An antibody Fv against a Bacillaceae recombinase family protein

The starting design is an antibody Fv that lies across a helix, neighboring strands and a loop of its target, a recombinase family protein from Bacillaceae. Every structure here is modelled, and any effect on binding is a prediction from computation rather than a measurement.

Target sequence: MKKKMKAVGYVSVIKKYAKSKEHQKVMQGFQLLCDKKGWELVEIYEDKKESSKDPTPEMARMFREVSMNKDSDIEITIHYAFGGYMVNQKKQDTVSNL

Starting design: VH: QVQLVQSGAEVKKPGASVKVSCKASGYTFTSYGMHWVRQAPGQGLEYMGWINRDGDDTNYAQKFQGRVTMTRDTSISTVYMEVRRLRSDDTAVYYCATYLTTGDVWGQGTLVTVSS VL: DIVMTQSPSSLSASVGDRVTITCRASQNIIYYLHWYQHEPGKAPKLLIYAAKFLEGGVTSRFSGSGSGTDFTLTISTLQPEDFATYYCLQSIQIIDTFGGGTKVDIK

Predicted complex (target, then binder):
Amino acid sequence: MKKKMKAVGYVSVIKKYAKSKEHQKVMQGFQLLCDKKGWELVEIYEDKKESSKDPTPEMARMFREVSMNKDSDIEITIHYAFGGYMVNQKKQDTVSNL
Amino acid sequence: QVQLVQSGAEVKKPGASVKVSCKASGYTFTSYGMHWVRQAPGQGLEYMGWINRDGDDTNYAQKFQGRVTMTRDTSISTVYMEVRRLRSDDTAVYYCATYLTTGDVWGQGTLVTVSS
Amino acid sequence: DIVMTQSPSSLSASVGDRVTITCRASQNIIYYLHWYQHEPGKAPKLLIYAAKFLEGGVTSRFSGSGSGTDFTLTISTLQPEDFATYYCLQSIQIIDTFGGGTKVDIK
Repeated sequence: MKKKMKAVGYVSVIKKYAKSKEHQKVMQGFQLLCDKKGWELVEIYEDKKESSKDPTPEMARMFREVSMNKDSDIEITIHYAFGGYMVNQKKQDTVSNL
Repeated sequence: QVQLVQSGAEVKKPGASVKVSCKASGYTFTSYGMHWVRQAPGQGLEYMGWINRDGDDTNYAQKFQGRVTMTRDTSISTVYMEVRRLRSDDTAVYYCATYLTTGDVWGQGTLVTVSS
Repeated sequence: DIVMTQSPSSLSASVGDRVTITCRASQNIIYYLHWYQHEPGKAPKLLIYAAKFLEGGVTSRFSGSGSGTDFTLTISTLQPEDFATYYCLQSIQIIDTFGGGTKVDIK
């Protein structure tokens, strides 16, 4: 019996849209994708910005904790960008659009 | 004070091996892995590989596969990087590095010269 | 392996100039692009991580931009201490890859 690979998600949203139906679908989509692939979704790093120019401290935190940390047990990083989920599978050296 | 202190310069002949040490202090050694990077004279930086914090997962760039071994000794907070079957184009400054939550930390570099 | 192509390989500029260095990845690396400064006789130093985040203690004259395959490092007002070689590094794969470097000479 194999352990599930662990995944994290990243998304940014303009704060006034954080409770919109569209954003709620995006947030649910991380879990749906992980369920379909058999991954354990550990955390979604979310930046809620006043404007598109605002800093993204959660993206920075995710990079320091996961993406730049080769000792992290997180194997999957899912970025929501450009209307889709971009998946990086660290140990398989693959990046894919879903 | 966070430091990575590397062993001293070495002169080797082609075909020999070299083992560079990298001693860590000022942070929790068992929480972070170690990267190795080199720079040959007149060349750019070259990523060699890394060893995880537990020492049970090592990954080497394809160029070094089969010639490089990285190990760690937690009792003395030290990582080792060994290059076997040295060639003249292995002459370089070798660096160890780690990425802490507070920033990157690099050793001072170790010059390895391979000449006949 | 992902190939990282830096441009230009070298440049000369005057103190006060705005300097722009580019890095192109052979495939999509999202934001997994980092910039390093390397002065002769010193260890490399991280300047920018994840394409755009300034490393702690790094002067705000440095900034980064880009995503996907095309990335830019900018020095807004070149200073004498910025004389160095600059490298991009991809970290999206198990094994990182440096670009070929850009040497910046102060004229």

Binder residues carry H: (heavy chain) or L: (light chain), numbered sequentially along each chain; target residues have no prefix.

The light chain makes most of the contacts. L:Tyr31, L:Tyr32, L:Tyr49, L:Ala50 and L:Phe53 cover the helix running from Met59 to Met68, and L:Glu55 pairs with Arg64. L:Ile30 rests on strand residues His79, Met86 and Val95, while CDR-L3 reaches Asn88, Lys90, Lys91 and Asp93. In the loop, Lys70 meets H:His35, H:Trp50 and L:Asp96, and Asp71 forms backbone hydrogen bonds with H:Gly33 and H:Arg53. Each step modifies the template, meaning the best design so far, and is compared with it.

1. Problem: What does H:Y99R do in CDR-H3? Solution: It is predicted to be beneficial and becomes the template. H:Tyr99 only grazes Met68, whereas H:Arg99 sits near Lys70. Neighboring positive charges would normally repel, so the contacts do not explain the gain.

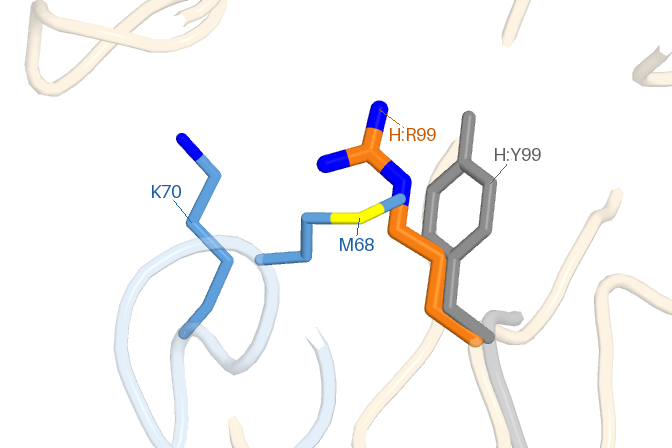
H:Y99R beside Met68 and Lys70, with the old side chain gray, the new one orange and target residues blue. These views use one predicted model apiece and draw its polar contacts as dashes; the description keeps to bonds found in a majority of the models.

2. Problem: How does L:I30Y in CDR-L1 fare? Solution: It is computed to be unfavorable, and the template stays. L:Ile30 touches His79, Met86 and Val95; tyrosine keeps only the last two. L:Tyr32 also stops packing against His79, and L:Gln93 loses a backbone hydrogen bond to Lys70. A compact aliphatic side chain probably fits this patch better than a long ring.

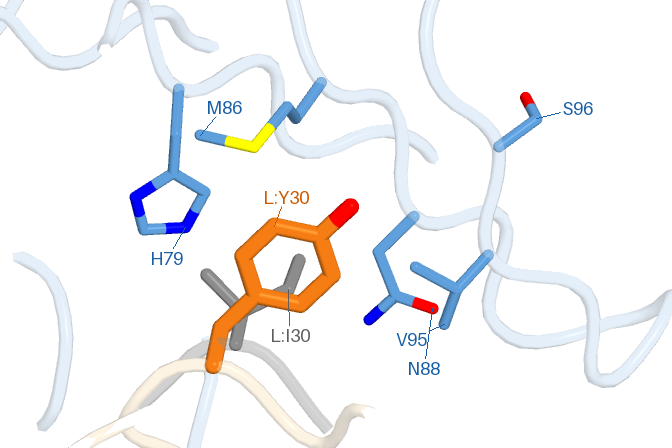
L:I30Y with His79, Met86, Asn88 and Val95.

3. Problem: What follows from H:W50F/H:G103N/L:Y49S, spanning CDR-H2, CDR-H3 and the light framework? Solution: The set is expected to reduce affinity greatly and is dropped. H:Phe50 keeps Lys70 and adds Asp71, while H:Asn103 loses glycine's faint contact with Arg64. L:Tyr49 covers Ala60, Arg64 and Met68, but serine merely brushes Met68. Losing that ring is a plausible cause, though no substitution is isolated.

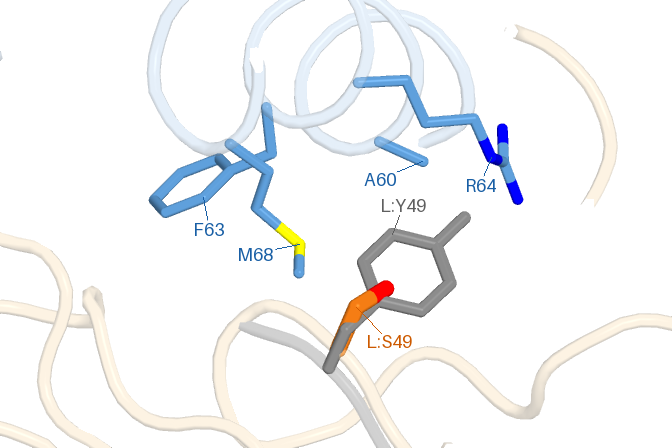
L:Y49S facing Ala60, Phe63, Arg64 and Met68.

4. Problem: What is the effect of L:Y32L in CDR-L1? Solution: The prediction is deleterious, so tyrosine remains. Leucine still meets Phe63 and Ser67 but gives up both packing and a hydrogen bond with His79. Nearby contacts shift too, with L:Ile30 trading His79 for Asn88. The site appears to need tyrosine's reach and hydroxyl as well as a nonpolar surface.

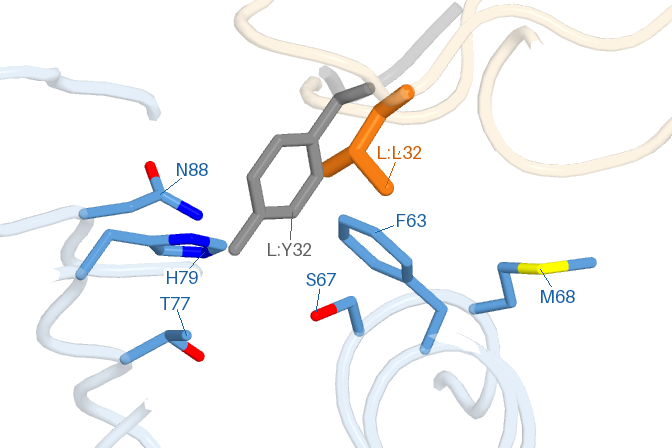
L:Y32L among Phe63, Ser67, His79 and Asn88.

5. Problem: How does L:K52G in CDR-L2 compare? Solution: It is computed to be unfavorable and is not kept. L:Lys52 hydrogen-bonds to the loop residue Thr56, while glycine makes no lasting contact, and the L:Gln93 backbone bond to Lys70 also disappears. The lost bonds or a more flexible CDR may account for the cost.

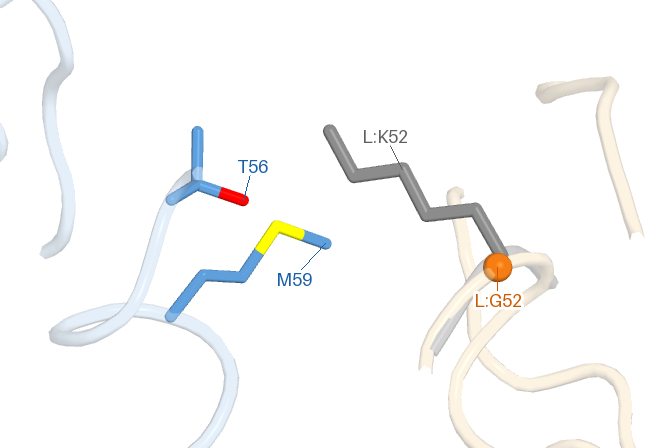
L:K52G near Thr56 and Met59.

6. Problem: What comes of H:S31K/H:G103F/L:F53Y, in CDR-H1, CDR-H3 and CDR-L2? Solution: Affinity is expected to fall, leaving the template unchanged. The heavy positions remain marginal, near Asp71 and Arg64 respectively, and H:Arg99 is no longer close to Lys70. L:Tyr53 retains phenylalanine's packing with Thr56, Met59 and Ala60 and adds hydrogen bonds to Thr56. These contacts offer no clear reason for the decline.

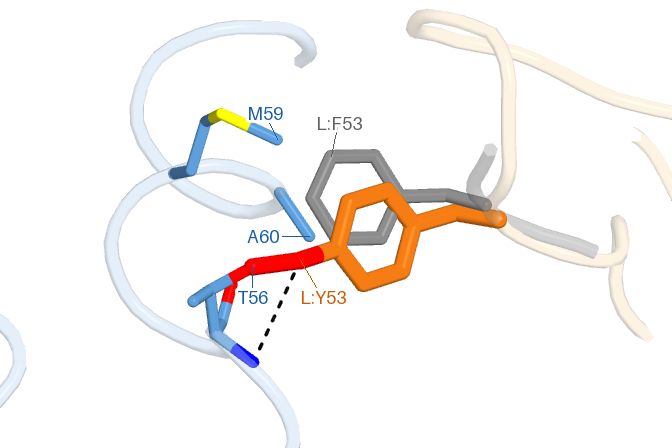
L:F53Y with Thr56, Met59 and Ala60.

7. Problem: What happens with L:Y31S/L:Y49T/L:F53L, all facing the helix? Solution: The combination is predicted to be deleterious and is set aside. L:Ser31 only skims Met59 and Phe63, L:Thr49 keeps Met68 but loses Ala60 and Arg64, and L:Leu53 loses Thr56, as does L:Lys52. Removing three rings probably leaves the helix too thinly covered, but their individual shares are unknown.

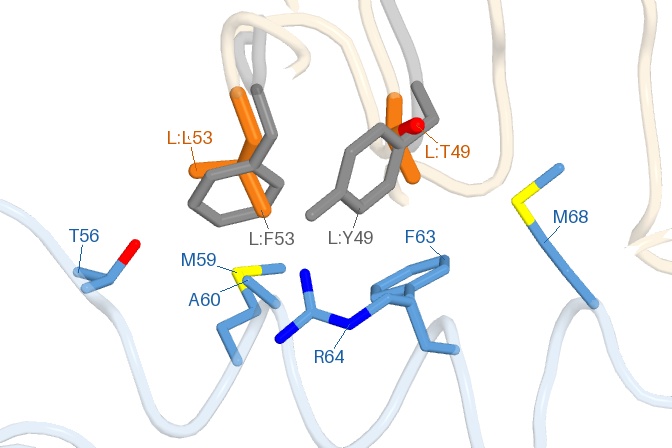
L:F53L and L:Y49T along Thr56, Met59, Ala60, Arg64 and Met68.

8. Problem: What does H:G103D/L:Y49R/L:A50V do around the same helix? Solution: It is computed to be strongly unfavorable and is discarded. In the template, H:Gly103 lies at the fringe of Arg64, L:Tyr49 covers Ala60, Arg64 and Met68, and L:Ala50 meets Phe63. The variant has no reliable modelled placement, so its contacts cannot be read and this step cannot separate the three substitutions.

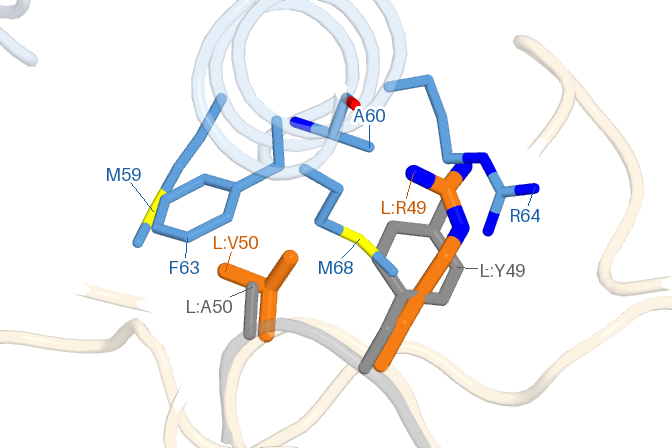
L:Y49R and L:A50V near Ala60, Phe63, Arg64 and Met68, with the variant overlaid on the earlier design's pose.

9. Problem: What is the result of H:N52G in CDR-H2? Solution: It is predicted to be neutral, and the template stands. Asparagine and glycine both make only glancing contact with Asp71, which suggests this side chain contributes little to the interface.

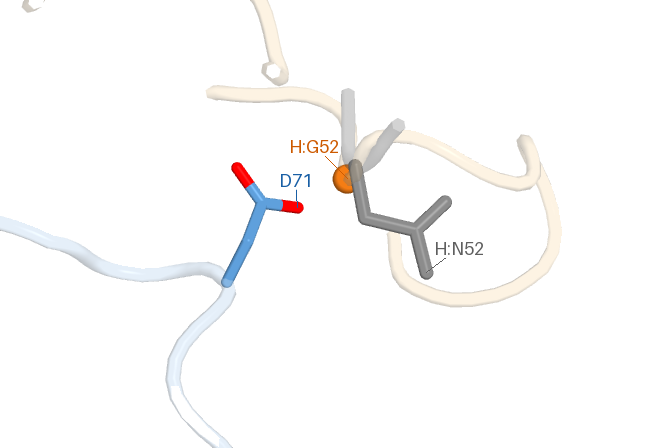
H:N52G beside Asp71.

10. Problem: How does the framework substitution L:Y49R behave alone? Solution: A large loss of affinity is expected, so L:Tyr49 stays. The model no longer settles on a dependable binding mode. Arginine would put a positive charge beside Arg64 and remove a ring from Ala60 and Met68, both plausible penalties. This substitution could suffice to explain step 8, and the poor results with serine and threonine also fit a preference for the ring.

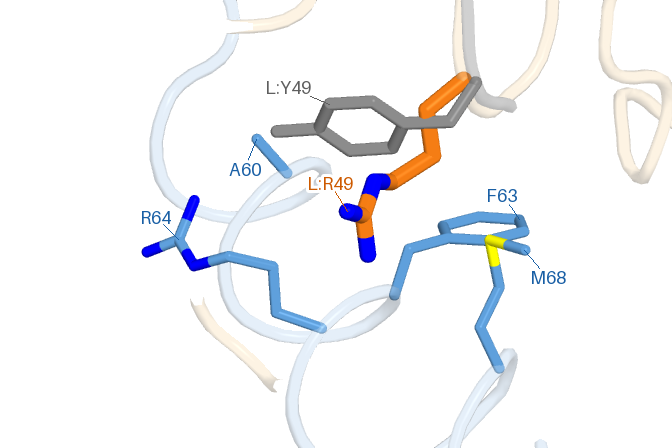
L:Y49R with Ala60, Phe63, Arg64 and Met68.

11. Problem: What does H:G33N do in CDR-H1? Solution: It is predicted to be strongly deleterious and is not adopted. H:Gly33 forms a backbone hydrogen bond with Asp71, whereas the asparagine variant cannot be placed with confidence. Such a close approach may leave no room for a larger residue.

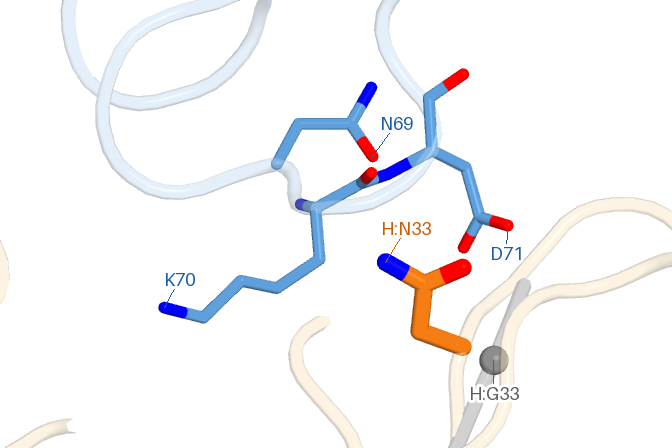
H:G33N near Asn69, Lys70 and Asp71, with the variant overlaid on the earlier design's pose.

12. Problem: What follows from L:A50M in CDR-L2? Solution: The computed effect is neutral, and alanine is retained. Methionine extends the Phe63 contact to Ser67 and Met68, and L:Tyr31 gains a hydrogen bond to His79. However, L:Ile30 loses His79, L:Tyr31 loses Met59 and L:Tyr32 loses Phe63. The added bulk seems to redistribute the packing without improving it.

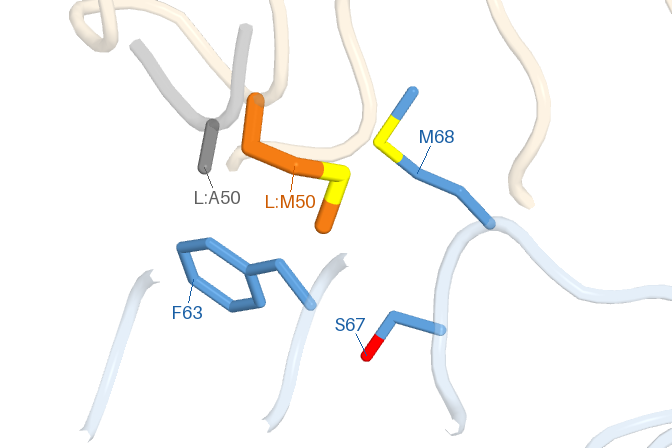
L:A50M against Phe63, Ser67 and Met68.

13. Problem: How does L:Y31M in CDR-L1 fare? Solution: Predicted affinity is essentially unchanged, so the template stays. Tyrosine lies against Met59 and Phe63, and methionine keeps only Met59. A flexible nonpolar side chain is apparently an adequate stand-in for this ring.

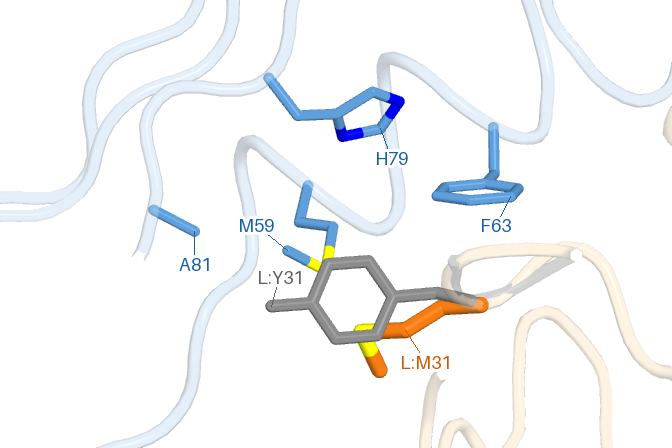
L:Y31M with Met59, Phe63 and His79.

14. Problem: What is the effect of L:I30E in CDR-L1? Solution: It is computed to be highly unfavorable and is rejected. Isoleucine sits against His79, Met86 and Val95, but glutamate yields no trustworthy model of the complex. Burying a carboxylate on this largely nonpolar patch would probably be costly. Together with step 2, this suggests that both shape and hydrophobicity matter here.

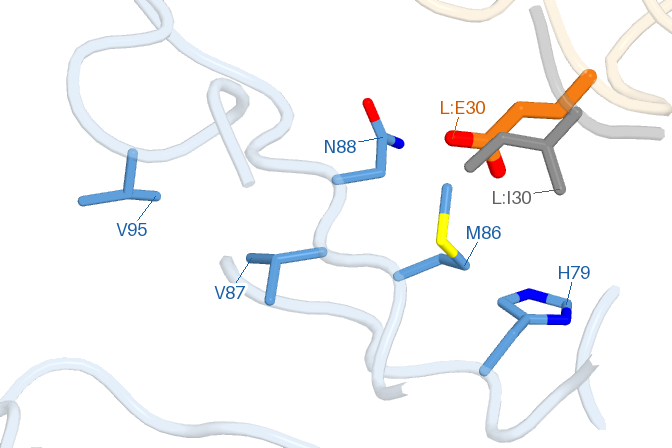
L:I30E with His79, Met86, Asn88 and Val95.

15. Problem: What comes of L:F53I in CDR-L2? Solution: It is expected to enhance affinity and joins H:Y99R in the template. Isoleucine keeps Met59 and Ala60 but loses Thr56. Elsewhere, H:Asp104 gains a salt bridge with Arg64, H:Arg99 meets Met68 and L:Tyr31 hydrogen-bonds to His79, while L:Tyr49 loses Arg64 and L:Lys52 its bond to Thr56. The benefit may come from the Fv settling differently. It also shows that the L:Lys52 bond of step 5 is not indispensable.

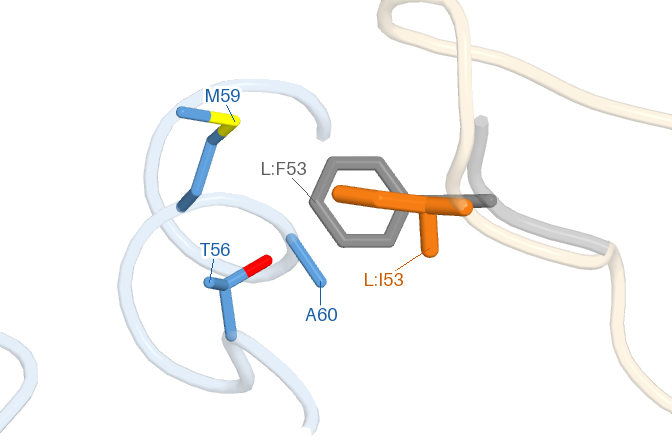
L:F53I beside Thr56, Met59 and Ala60.

16. Problem: What does L:I53H/L:Q93Y/L:I94M do in CDR-L2 and CDR-L3? Solution: The set is predicted to be beneficial and is carried forward. L:His53 keeps Ala60, loses Met59 and hydrogen-bonds to Thr56. Where L:Gln93 packs only against Asp93, tyrosine also covers Lys90, Thr94 and Val95 and bonds to the backbone of Asp93 and Val95. L:Met94 trades Asp93 for Lys90 and keeps Lys91, and both CDR-L3 positions retain backbone bonds to Lys70. L:Tyr49 regains Arg64, L:Lys52 regains Thr56, and L:Ile92 adds a backbone bond to Asn88, while H:Leu100 loses one to Arg64. Broader strand coverage may help, but no substitution can be credited alone.

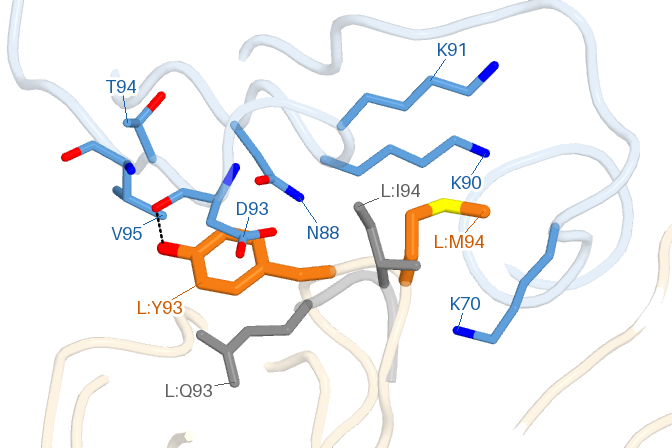
L:Q93Y and L:I94M with Lys70, Lys90, Lys91, Asp93, Thr94 and Val95.

The best design overall is the template from step 16, carrying H:Y99R/L:F53H/L:Q93Y/L:I94M relative to the start. Its modelled interface is confident, and it is predicted to bind far better than the starting design.

Final design: VH: QVQLVQSGAEVKKPGASVKVSCKASGYTFTSYGMHWVRQAPGQGLEYMGWINRDGDDTNYAQKFQGRVTMTRDTSISTVYMEVRRLRSDDTAVYYCATRLTTGDVWGQGTLVTVSS VL: DIVMTQSPSSLSASVGDRVTITCRASQNIIYYLHWYQHEPGKAPKLLIYAAKHLEGGVTSRFSGSGSGTDFTLTISTLQPEDFATYYCLQSIYMIDTFGGGTKVDIK

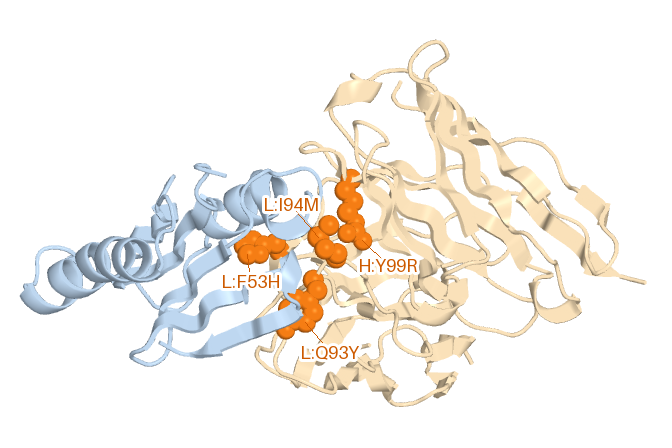
The whole final complex, with the target pale blue, the binder pale orange and side chains that differ from the start as orange spheres.

On the helix, the predictions favor an aromatic L:Tyr49 over Ala60, Phe63, Arg64 and Met68, and L:Tyr32 reaching from Phe63 and Ser67 to bond with His79. L:Glu55 supplies an acidic partner for Arg64. Isoleucine can replace L:Phe53, as can histidine alongside the CDR-L3 changes, and methionine is tolerated in place of L:Tyr31 or L:Ala50.

On the strands, they favor compact, nonpolar L:Ile30 against Met86 and Val95, with L:Tyr93 and L:Met94, tested only together with L:His53, covering Lys90 through Val95. At the loop, they favor tiny H:Gly33 beside Asp71 and, for reasons the contacts leave open, H:Arg99. Lys70 stays held by H:His35, H:Trp50, L:Asp96 and CDR-L3 backbone bonds.

The predictions argue against glutamate or tyrosine at L:Ile30, leucine at L:Tyr32, glycine at L:Lys52, asparagine at H:Gly33 and arginine at L:Tyr49, and more tentatively against small polar replacements for that last ring.